# Side-chain requirements for a minibinder against Clostridium Mini-ribonuclease 3

A protein surface that mixes hydrocarbon with charged groups poses a double problem: a binder must shield the nonpolar side chains from water while leaving the polar ones either solvated or suitably paired. The largely helical site considered here, on Mini-ribonuclease 3 from Clostridium, is such a surface, and its partner is a 63-residue minibinder. All structures and verdicts on binding are computed estimates of the interface, untested by experiment.

Target sequence: METGLNAFKEALHLKHVEAGEYSPLALAYIGDAVYELAIRTLVMNRGNMQVNKMHKKTANLVKADAQARFYLLLEEELTDAEKTAYRRGRNAKSFTMPKHATMKDYRMATGFEALMGYLYLTEQFDRMAELLGKGLEQMGELISL

Starting binder sequence: SLSPAEALRQLFPRFGPIVIFLKDVERAKENGDGVSPEAERRARELDAYLDRSLRAFIDEVNQ

In silico complex, binder last:
């Protein structure tokens, strides 16, 4: 069985590096893409809607405030390792701040993305699916869509 | 049908590079760095391709 992680590393010309060796911002960069791809797929799977409506719904779910809320809904279910990955991203220094997000939401979103990147790079796909499904259900997105 | 974990395992290798490119173009626009007309055209083409390909993938997974 071809693993998604190896194909991903090859597509991006990445070395085979342990997940712990990635910087927290590198983890967040990966997690940002993985999360958006998952959300985009979920939105498409839930209904036969126009492309513009799908893009708008996806955009609303991937914004910093939505990701911060996503984390808060999952917070008490995280393992120590998962909390560590989140905190590394949350506490990472960045010189860029989005215009339409609070600093708190931005840092929490970066932490959530680092968590997603950590789980992806450690190939914890069952755990990713569990967390994404639960968070979307609690946000009323999985059921209502 | 594929389990959610199997679906996630397949999504990123298939479509991750495309999503990363689209996000890079989006970031460049937000930062005011400018995006060449060719990069914008390529982004539009890849976004449309991604939508079609994800729909096909979803049909695959749900069978």

The binder's first helix runs from target Phe125, past target Leu37, to the acidic target pair Asp32 and Glu36. Its second helix faces target Arg40, Met44 and Asn45. Each mutant is made from, and compared with, the current lead, initially the starting design. Residues belong to the binder unless marked as the target's.

## The nonpolar face and its polar borders

The first mutant combines Ala5→Tyr, Leu11→Trp, Phe12→Tyr and Asn62→His. In the first helix, Ala5 rests on target Phe125 and Asp126, Leu11 on target Leu37 and Thr41, and Phe12 on target Ala33, Val34 and Tyr120; in the second, Asn62 hydrogen-bonds to target Asn45. The combination is predicted to be severely damaging. No reliable binding arrangement emerges, perhaps because the larger side chains crowd the interface.

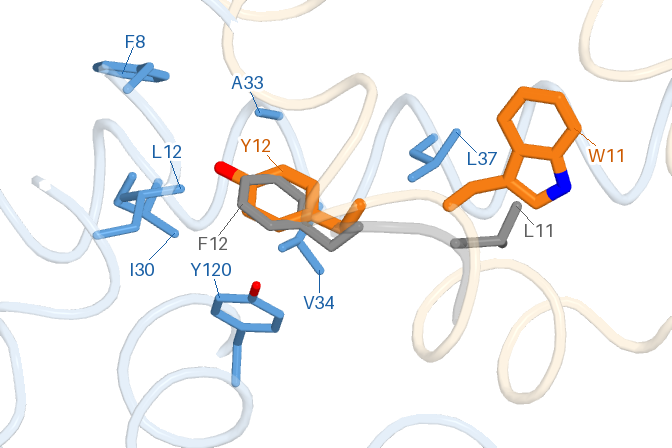
Phe12→Tyr and Leu11→Trp, with old side chains in gray, new ones in orange and target residues, including Val34, Leu37 and Tyr120, in blue. Each close-up shows one of several predicted models, with close polar atoms joined by dashes; some don't hold up in repeat predictions, and the text doesn't count them.

Asn62→Gln alone lengthens the amide side chain that meets target Asn45 by one methylene. Predicted affinity is lower. Gln62 hydrogen-bonds to both the side chain and the backbone of that residue, and Pro17 gains contact with target Phe8, so the contacts do not account for the decline.

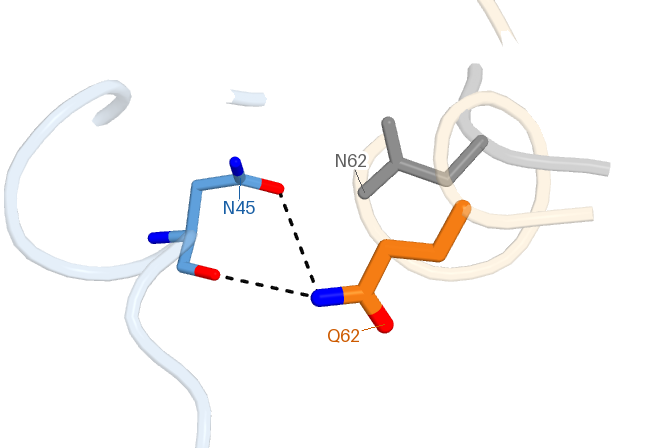
Asn62→Gln beside target Asn45.

Lys23 forms salt bridges with target Asp32 and Glu36. Lys23→His is tried with Pro4→Met, Pro13→Leu and Arg55→Val, at positions that only graze the target. The modelled interaction gets weaker. Met4 reaches target Gly133 and Ile143, and Leu13 reaches target Phe125, but His23 offers a hydrogen bond to target Asp32 in place of the salt bridges. A shorter, mostly neutral side chain probably suits this acidic patch less well.

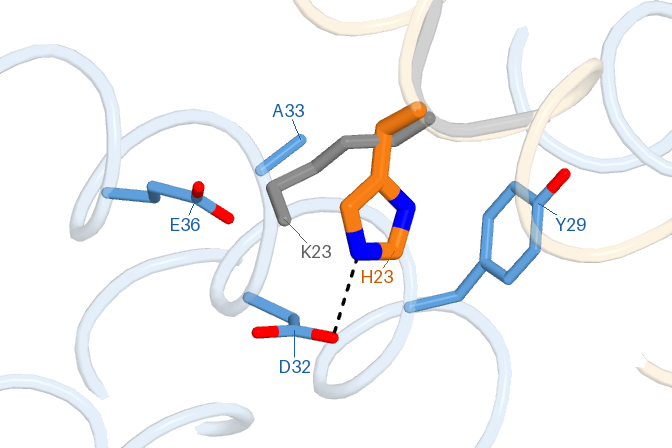
Lys23→His near target Asp32 and Glu36, with the old binder laid onto the new pose.

The next mutant carries Leu22→Arg, Lys23→Gln, Leu54→Ala and Ile58→Leu. Besides the salt-bridging lysine, these alter Leu22, which skims target Arg40; Leu54, which covers target Leu37, Arg40 and Met44; and Ile58, which lies against target Thr41, Met44 and Asn45. It is a far poorer predicted binder and cannot be placed with confidence. Lost charge pairing, lost nonpolar bulk and repulsion between arginines could all contribute.

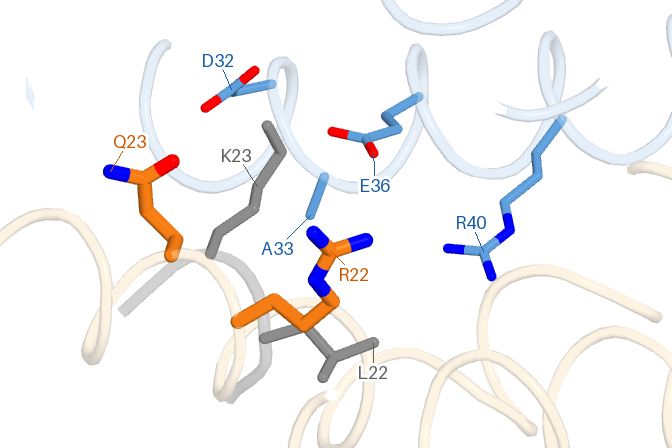
Lys23→Gln and Leu22→Arg near target Asp32, Glu36 and Arg40, with the mutant laid onto the earlier pose.

Pro4→Ala, Pro13→Asp and Arg14→Pro change residues with little or no target contact, while the accompanying Asp47→Gln changes a salt-bridge partner of target Arg40. The result is far inferior by the score, and its position on the target is uncertain. Proline lacks a backbone amide hydrogen, so introducing it at position 14 may distort the first helix.

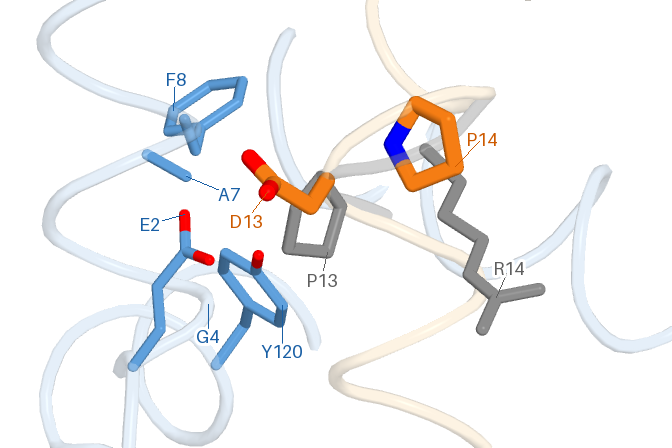
Pro13→Asp and Arg14→Pro near target Gly4, Phe8 and Tyr120, superimposed on the earlier pose.

Pro13→Phe, Lys23→Arg, Leu50→Asp and Ile58→Val involve both helices. Beforehand, Pro13 brushes target Tyr120, Lys23 pairs with the acidic patch, Leu50 leans on target Arg40 and Ile58 spans target Thr41, Met44 and Asn45. Predicted affinity is lower. Arg23 preserves the salt bridges, Asp50 adds one to target Arg40, and Phe13 meets target Gly4 and Phe125. However, Val58 no longer reaches target Thr41 and Leu54 loses target Arg40, suggesting that looser packing of the second helix outweighs the gains.

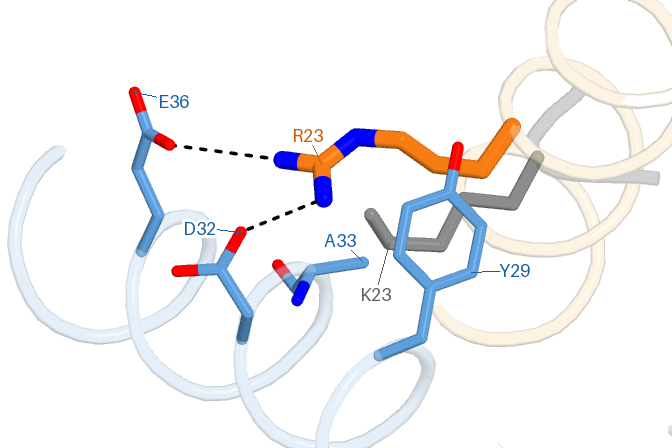
Lys23→Arg among target Tyr29, Asp32 and Glu36, with the old binder laid onto the new pose.

Ala5→Glu, Pro13→Ala, Asp24→Thr and Ile58→Pro follow. Ala5 sits against target Phe125 and Asp126, and Ile58 against the stretch around target Met44; the other two touch the target only lightly. The modelled interaction gets much weaker. Although Thr24 hydrogen-bonds to target Tyr29, Glu5 and Pro58 hardly engage the target, and Asn62 loses its hydrogen bond. Proline plausibly disrupts the end of the second helix, and Glu5 may be repelled by target Asp126.

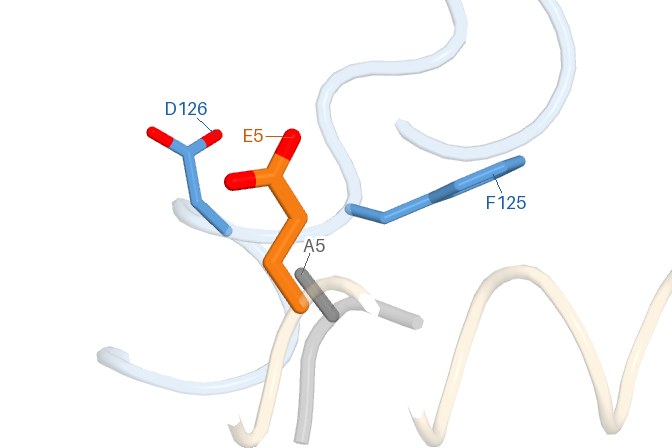
Ala5→Glu beside target Phe125 and Asp126.

## The rim near the target's amino terminus

Another mutant brings together Arg9→Glu, Pro13→Ile, Asp47→Glu and Arg55→Gln. Arg9 lies on target Phe125 and Asp47 pairs with target Arg40, whereas Pro13 and Arg55 make only glancing contacts. The set is predicted to be advantageous, and all four replacements pass into the current lead. Glu9 still lies on target Phe125, Gln55 grazes target Met44, and neither Ile13 nor Glu47 holds a steady contact in this model. The contacts thus leave the gain unexplained, though a more regular helix or a changed charge balance is possible.

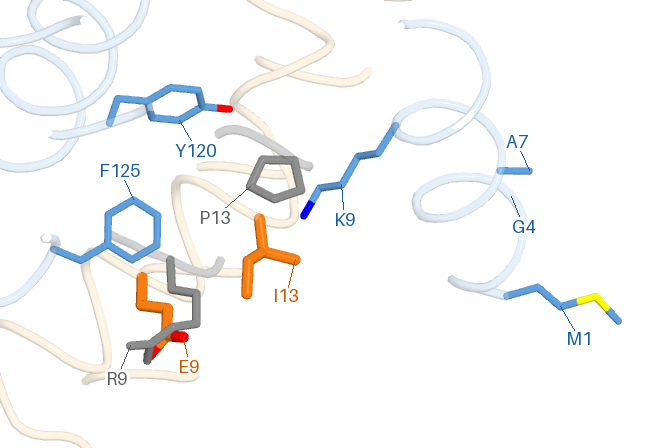
Arg9→Glu and Pro13→Ile near target Gly4, Lys9, Tyr120 and Phe125.

Glu9→Arg then restores the original neighbour of target Phe125, together with Ile13→Ser, Pro17→Ser and Asn31→Arg at positions with faint or no contact. Predicted affinity is much lower. Arg9 meets the same phenylalanine and the others remain largely unengaged, so the cause is not evident. Added positive charge or the modest helix propensity of serine might be responsible.

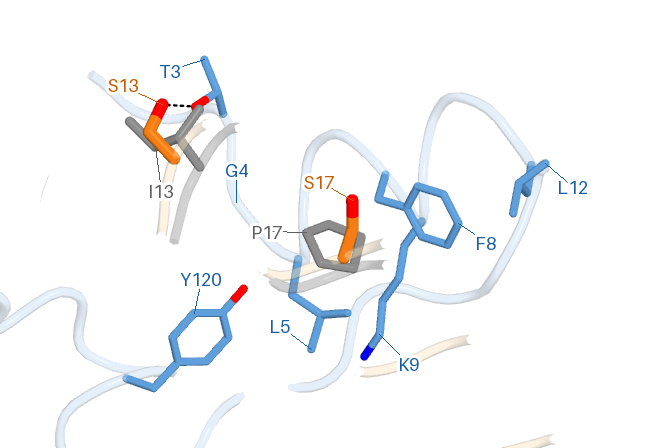
Pro17→Ser and Ile13→Ser near target Leu5, Lys9, Leu12 and Tyr120.

Ile13→Val removes a single carbon from a residue with no persistent target partner. This mutant is inferior by the score. Yet Val13 now contacts target Phe125, Pro4 reaches target Leu145 and Pro17 reaches target Gly4. The preference for isoleucine has no clear structural explanation, and shows that additional contacts need not improve a prediction.

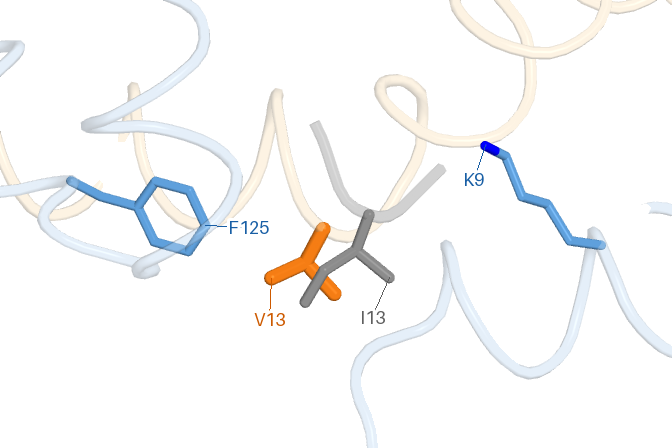
Ile13→Val with target Lys9 and Phe125.

## The surface around target Val34, Leu37 and Tyr120

In the current lead, Phe12 nestles among target Val34, Leu37, Ala38, Tyr120, Phe125 and Met128, and Leu54 covers target Leu37, Arg40 and Met44. Phe12→Tyr and Leu54→Val are combined with the peripheral Ala7→Ile and Ile13→Gln. Together they are predicted to be strongly damaging. Tyr12 retains most of the ring's contacts and hydrogen-bonds to the backbone of target Val34, and further hydrogen bonds appear elsewhere. Val54, however, scarcely reaches the target, and Phe15 loses target Leu37. Thinner packing and the cost of burying a hydroxyl are both plausible causes.

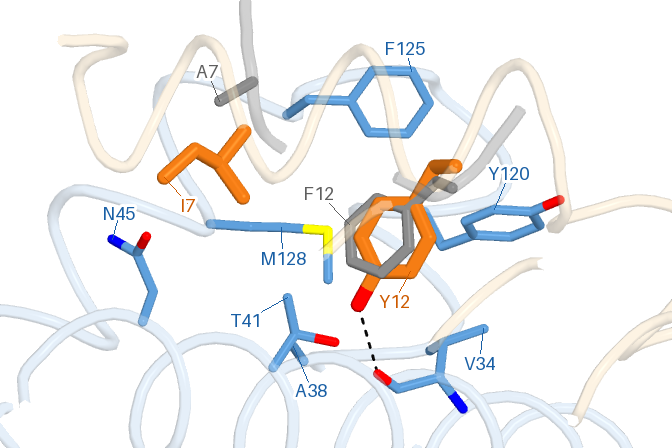
Phe12→Tyr and Ala7→Ile with target Val34, Thr41, Tyr120 and Phe125.

Leu11→Asp, Pro17→Ala, Asp24→Glu and Phe57→Ala come next. Leu11 contacts target Leu37 and shares target Thr41 with Phe57, while Pro17 and Asp24 have little or no contact. The modelled interaction gets far weaker, with no dependable placement of the binder. A carboxylate facing nonpolar surface is probably costly, particularly when a nearby aromatic ring is also removed.

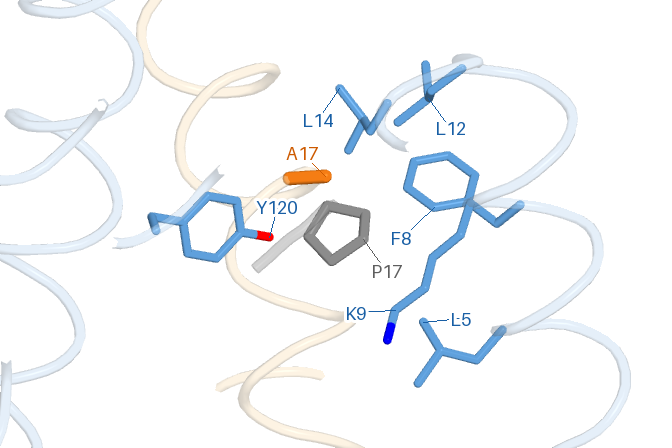
Pro17→Ala near target Leu5, Phe8, Leu12 and Tyr120, with the mutant laid onto the earlier pose.

Phe12→Leu, on its own, changes the occupant of the pocket between target Val34 and Phe125. The mutant is a poorer predicted binder. Leu12 keeps target Tyr120, Phe125 and Met128 but loses target Val34, Leu37 and Ala38. Hydrophobicity alone seems insufficient here, since the phenyl ring spans both walls of the pocket and leucine engages only one.

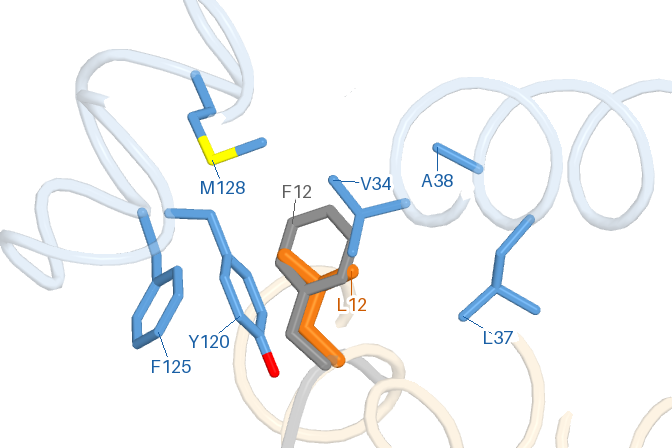
Phe12→Leu among target Val34, Leu37, Ala38, Tyr120, Phe125 and Met128.

One helical turn along, Gly16 makes marginal contact with target Leu37 and Tyr120. With Gly16→Leu, predicted affinity is higher, and this mutant becomes the current lead. Leu16 fits against target Ala33, Val34, Leu37 and Tyr120. Elsewhere, Ala5 settles on target Phe125, while Ile20 contacts target Tyr29 and Asp24 hydrogen-bonds to it. Leucine probably fills a nonpolar space that glycine leaves empty, and may also steady the helix.

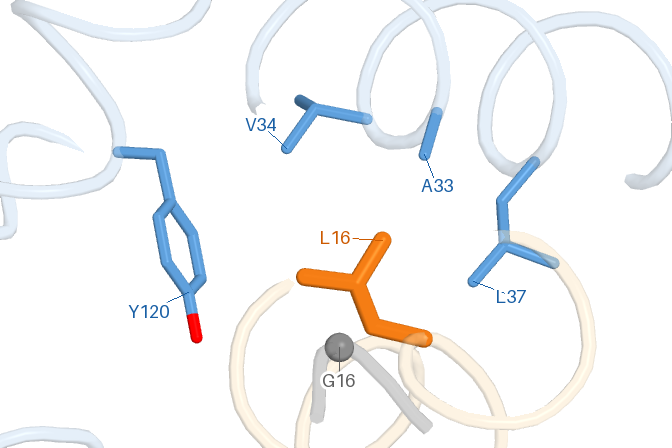
Gly16→Leu with target Ala33, Val34, Leu37 and Tyr120.

## The flanks at target Met128 and Met44

Leu8→Phe places a ring where leucine touches target Met128 and Ala129. It is predicted to be tolerated, with essentially no change, and the current lead retains Leu8. The new ring contacts target Ala38, Phe125 and Ala129, apparently exchanging one set of nonpolar contacts for another of similar value.

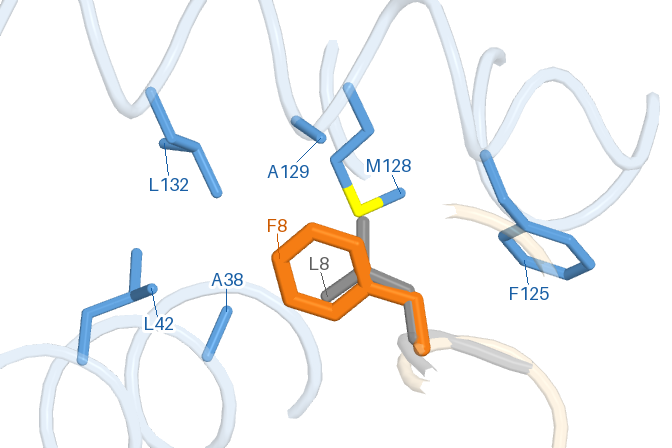
Leu8→Phe near target Ala38, Phe125, Met128 and Ala129.

Leu8→Trp, at the same site, is accompanied by Ala5→Val, Phe15→Ser and Leu54→Tyr. Ala5 adjoins target Phe125 and Asp126, and both Phe15 and Leu54 help cover target Leu37. The mutant is markedly inferior by the score and yields no trustworthy complex. Tryptophan and tyrosine may overfill their sites while serine leaves a gap, but these effects cannot be separated.

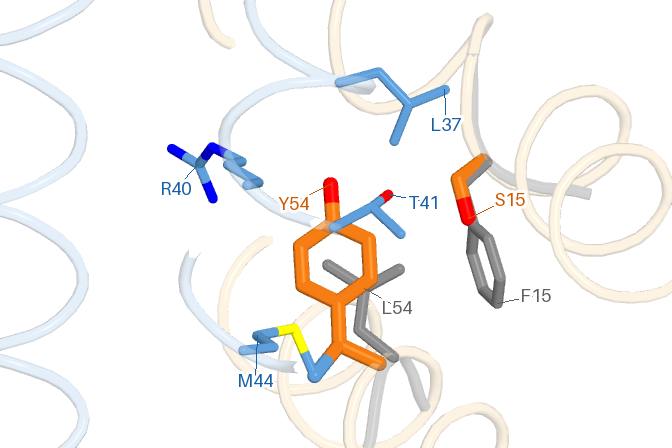
Leu54→Tyr and Phe15→Ser with target Leu37, Arg40, Thr41 and Met44.

Glu9→Phe, Ile20→Trp, Asp51→Thr and Ile58→Asn form the following mutant. Glu9 and Ile20 touch target Phe125 and Tyr29 respectively. Asp51 forms a salt bridge with target Arg40 and a hydrogen bond with target His55, and Ile58 covers target Thr41, Met44 and Asn45. Predicted affinity is far lower. Phe9 stays on target Phe125 and Trp20 extends to target Ile30 and Ala33, but Thr51 trades its polar partners for target Met44. Asn58 loses that methionine while hydrogen-bonding to the backbone of target Thr41. The losses on the second helix may dominate.

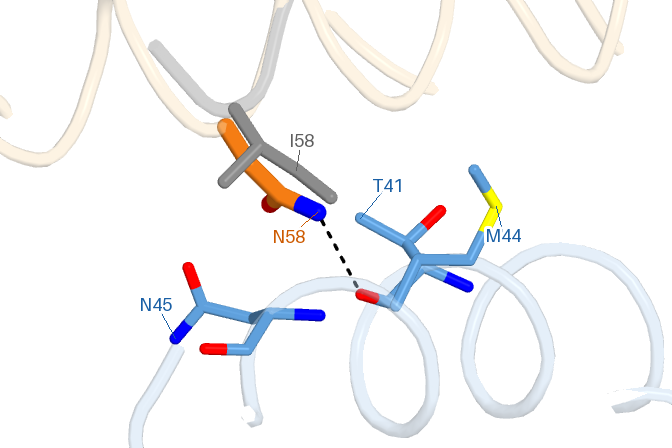
Ile58→Asn beside target Thr41, Met44 and Asn45.

## Along the face of the first helix

Leu8→Ala, Phe12→Tyr, Leu16→Gln and Ile20→Pro alter successive turns of a stripe that runs from target Met128, across target Val34 and Tyr120, to target Tyr29. The combination is predicted to be highly damaging, and no well-defined complex results. Reduced bulk, polar groups on a nonpolar face and a proline within the helix are each credible reasons.

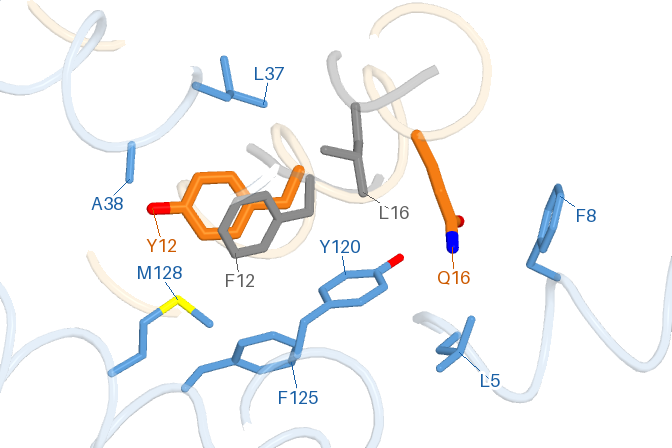
Phe12→Tyr and Leu16→Gln near target Leu37, Tyr120 and Phe125, superimposed on the earlier pose.

Ala5→Met and Leu16→Ile are paired with Glu47→Asn and Leu50→Val. Ala5 borders target Phe125 and Asp126, and Leu16 occupies the space beside target Leu37. In the current lead, Glu47 touches target His55 and forms a salt bridge with target Arg40, on which Leu50 also rests. The modelled interaction gets much weaker. Met5 meets target Phe125 and Ala129 while Leu8 loses its contacts, suggesting displacement by the longer side chain. Ile16 and Leu11 both miss target Leu37, Asn47 keeps only a hydrogen bond to target Arg40, and Val50 hardly reaches it. A few contacts gained elsewhere apparently fail to compensate.

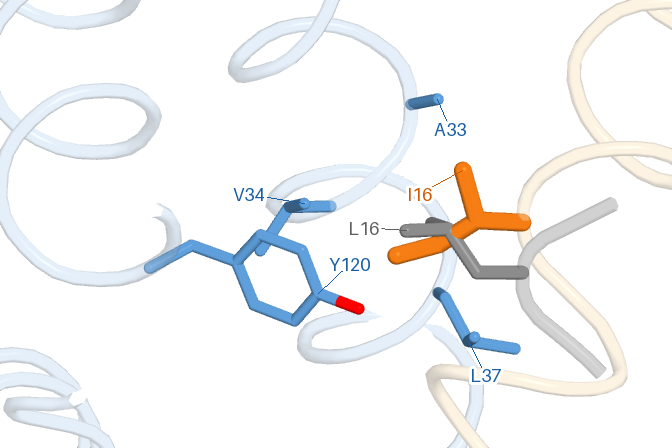
Leu16→Ile with target Ala33, Val34, Leu37 and Tyr120.

## The interface as a whole

The best design carries Arg9→Glu, Pro13→Ile, Gly16→Leu, Asp47→Glu and Arg55→Gln. It is a far better predicted binder than the starting design, and its interface is modelled with confidence.

Final binder sequence: SLSPAEALEQLFIRFLPIVIFLKDVERAKENGDGVSPEAERRARELEAYLDRSLQAFIDEVNQ

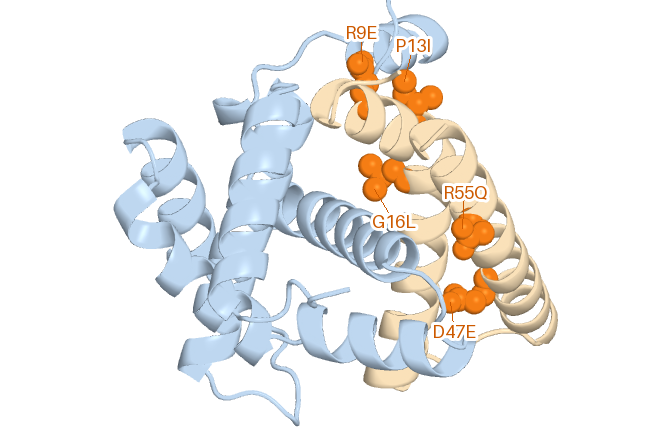
The final complex, with the target in pale blue, the binder in pale orange and side chains that differ from the start as orange spheres.

The predictions favor a continuous nonpolar face on the first helix, built from Leu8, Leu11, Phe12, Phe15, Leu16 and Val19, over the region around target Val34, Leu37, Tyr120 and Met128. Single replacements give the firmest guidance: phenylalanine is preferred to leucine at position 12, leucine to glycine at 16, isoleucine to valine at 13 and asparagine to glutamine at 62. Position 8 accepts either leucine or phenylalanine.

With less certainty, because the evidence comes from combined replacements, the predictions favor a small residue at position 5 and full-sized aliphatic side chains at 50, 54 and 58, along target Arg40 and Met44. Complementary charges border this packing in the final model, with Lys23 and Arg27 at the target's acidic patch and Glu47 and Asp51 at target Arg40. The predictions disfavor combinations that put new prolines in the helices, place polar groups on the nonpolar face or enlarge several packed residues at once, and those that gain hydrogen bonds at the expense of close packing or salt bridges.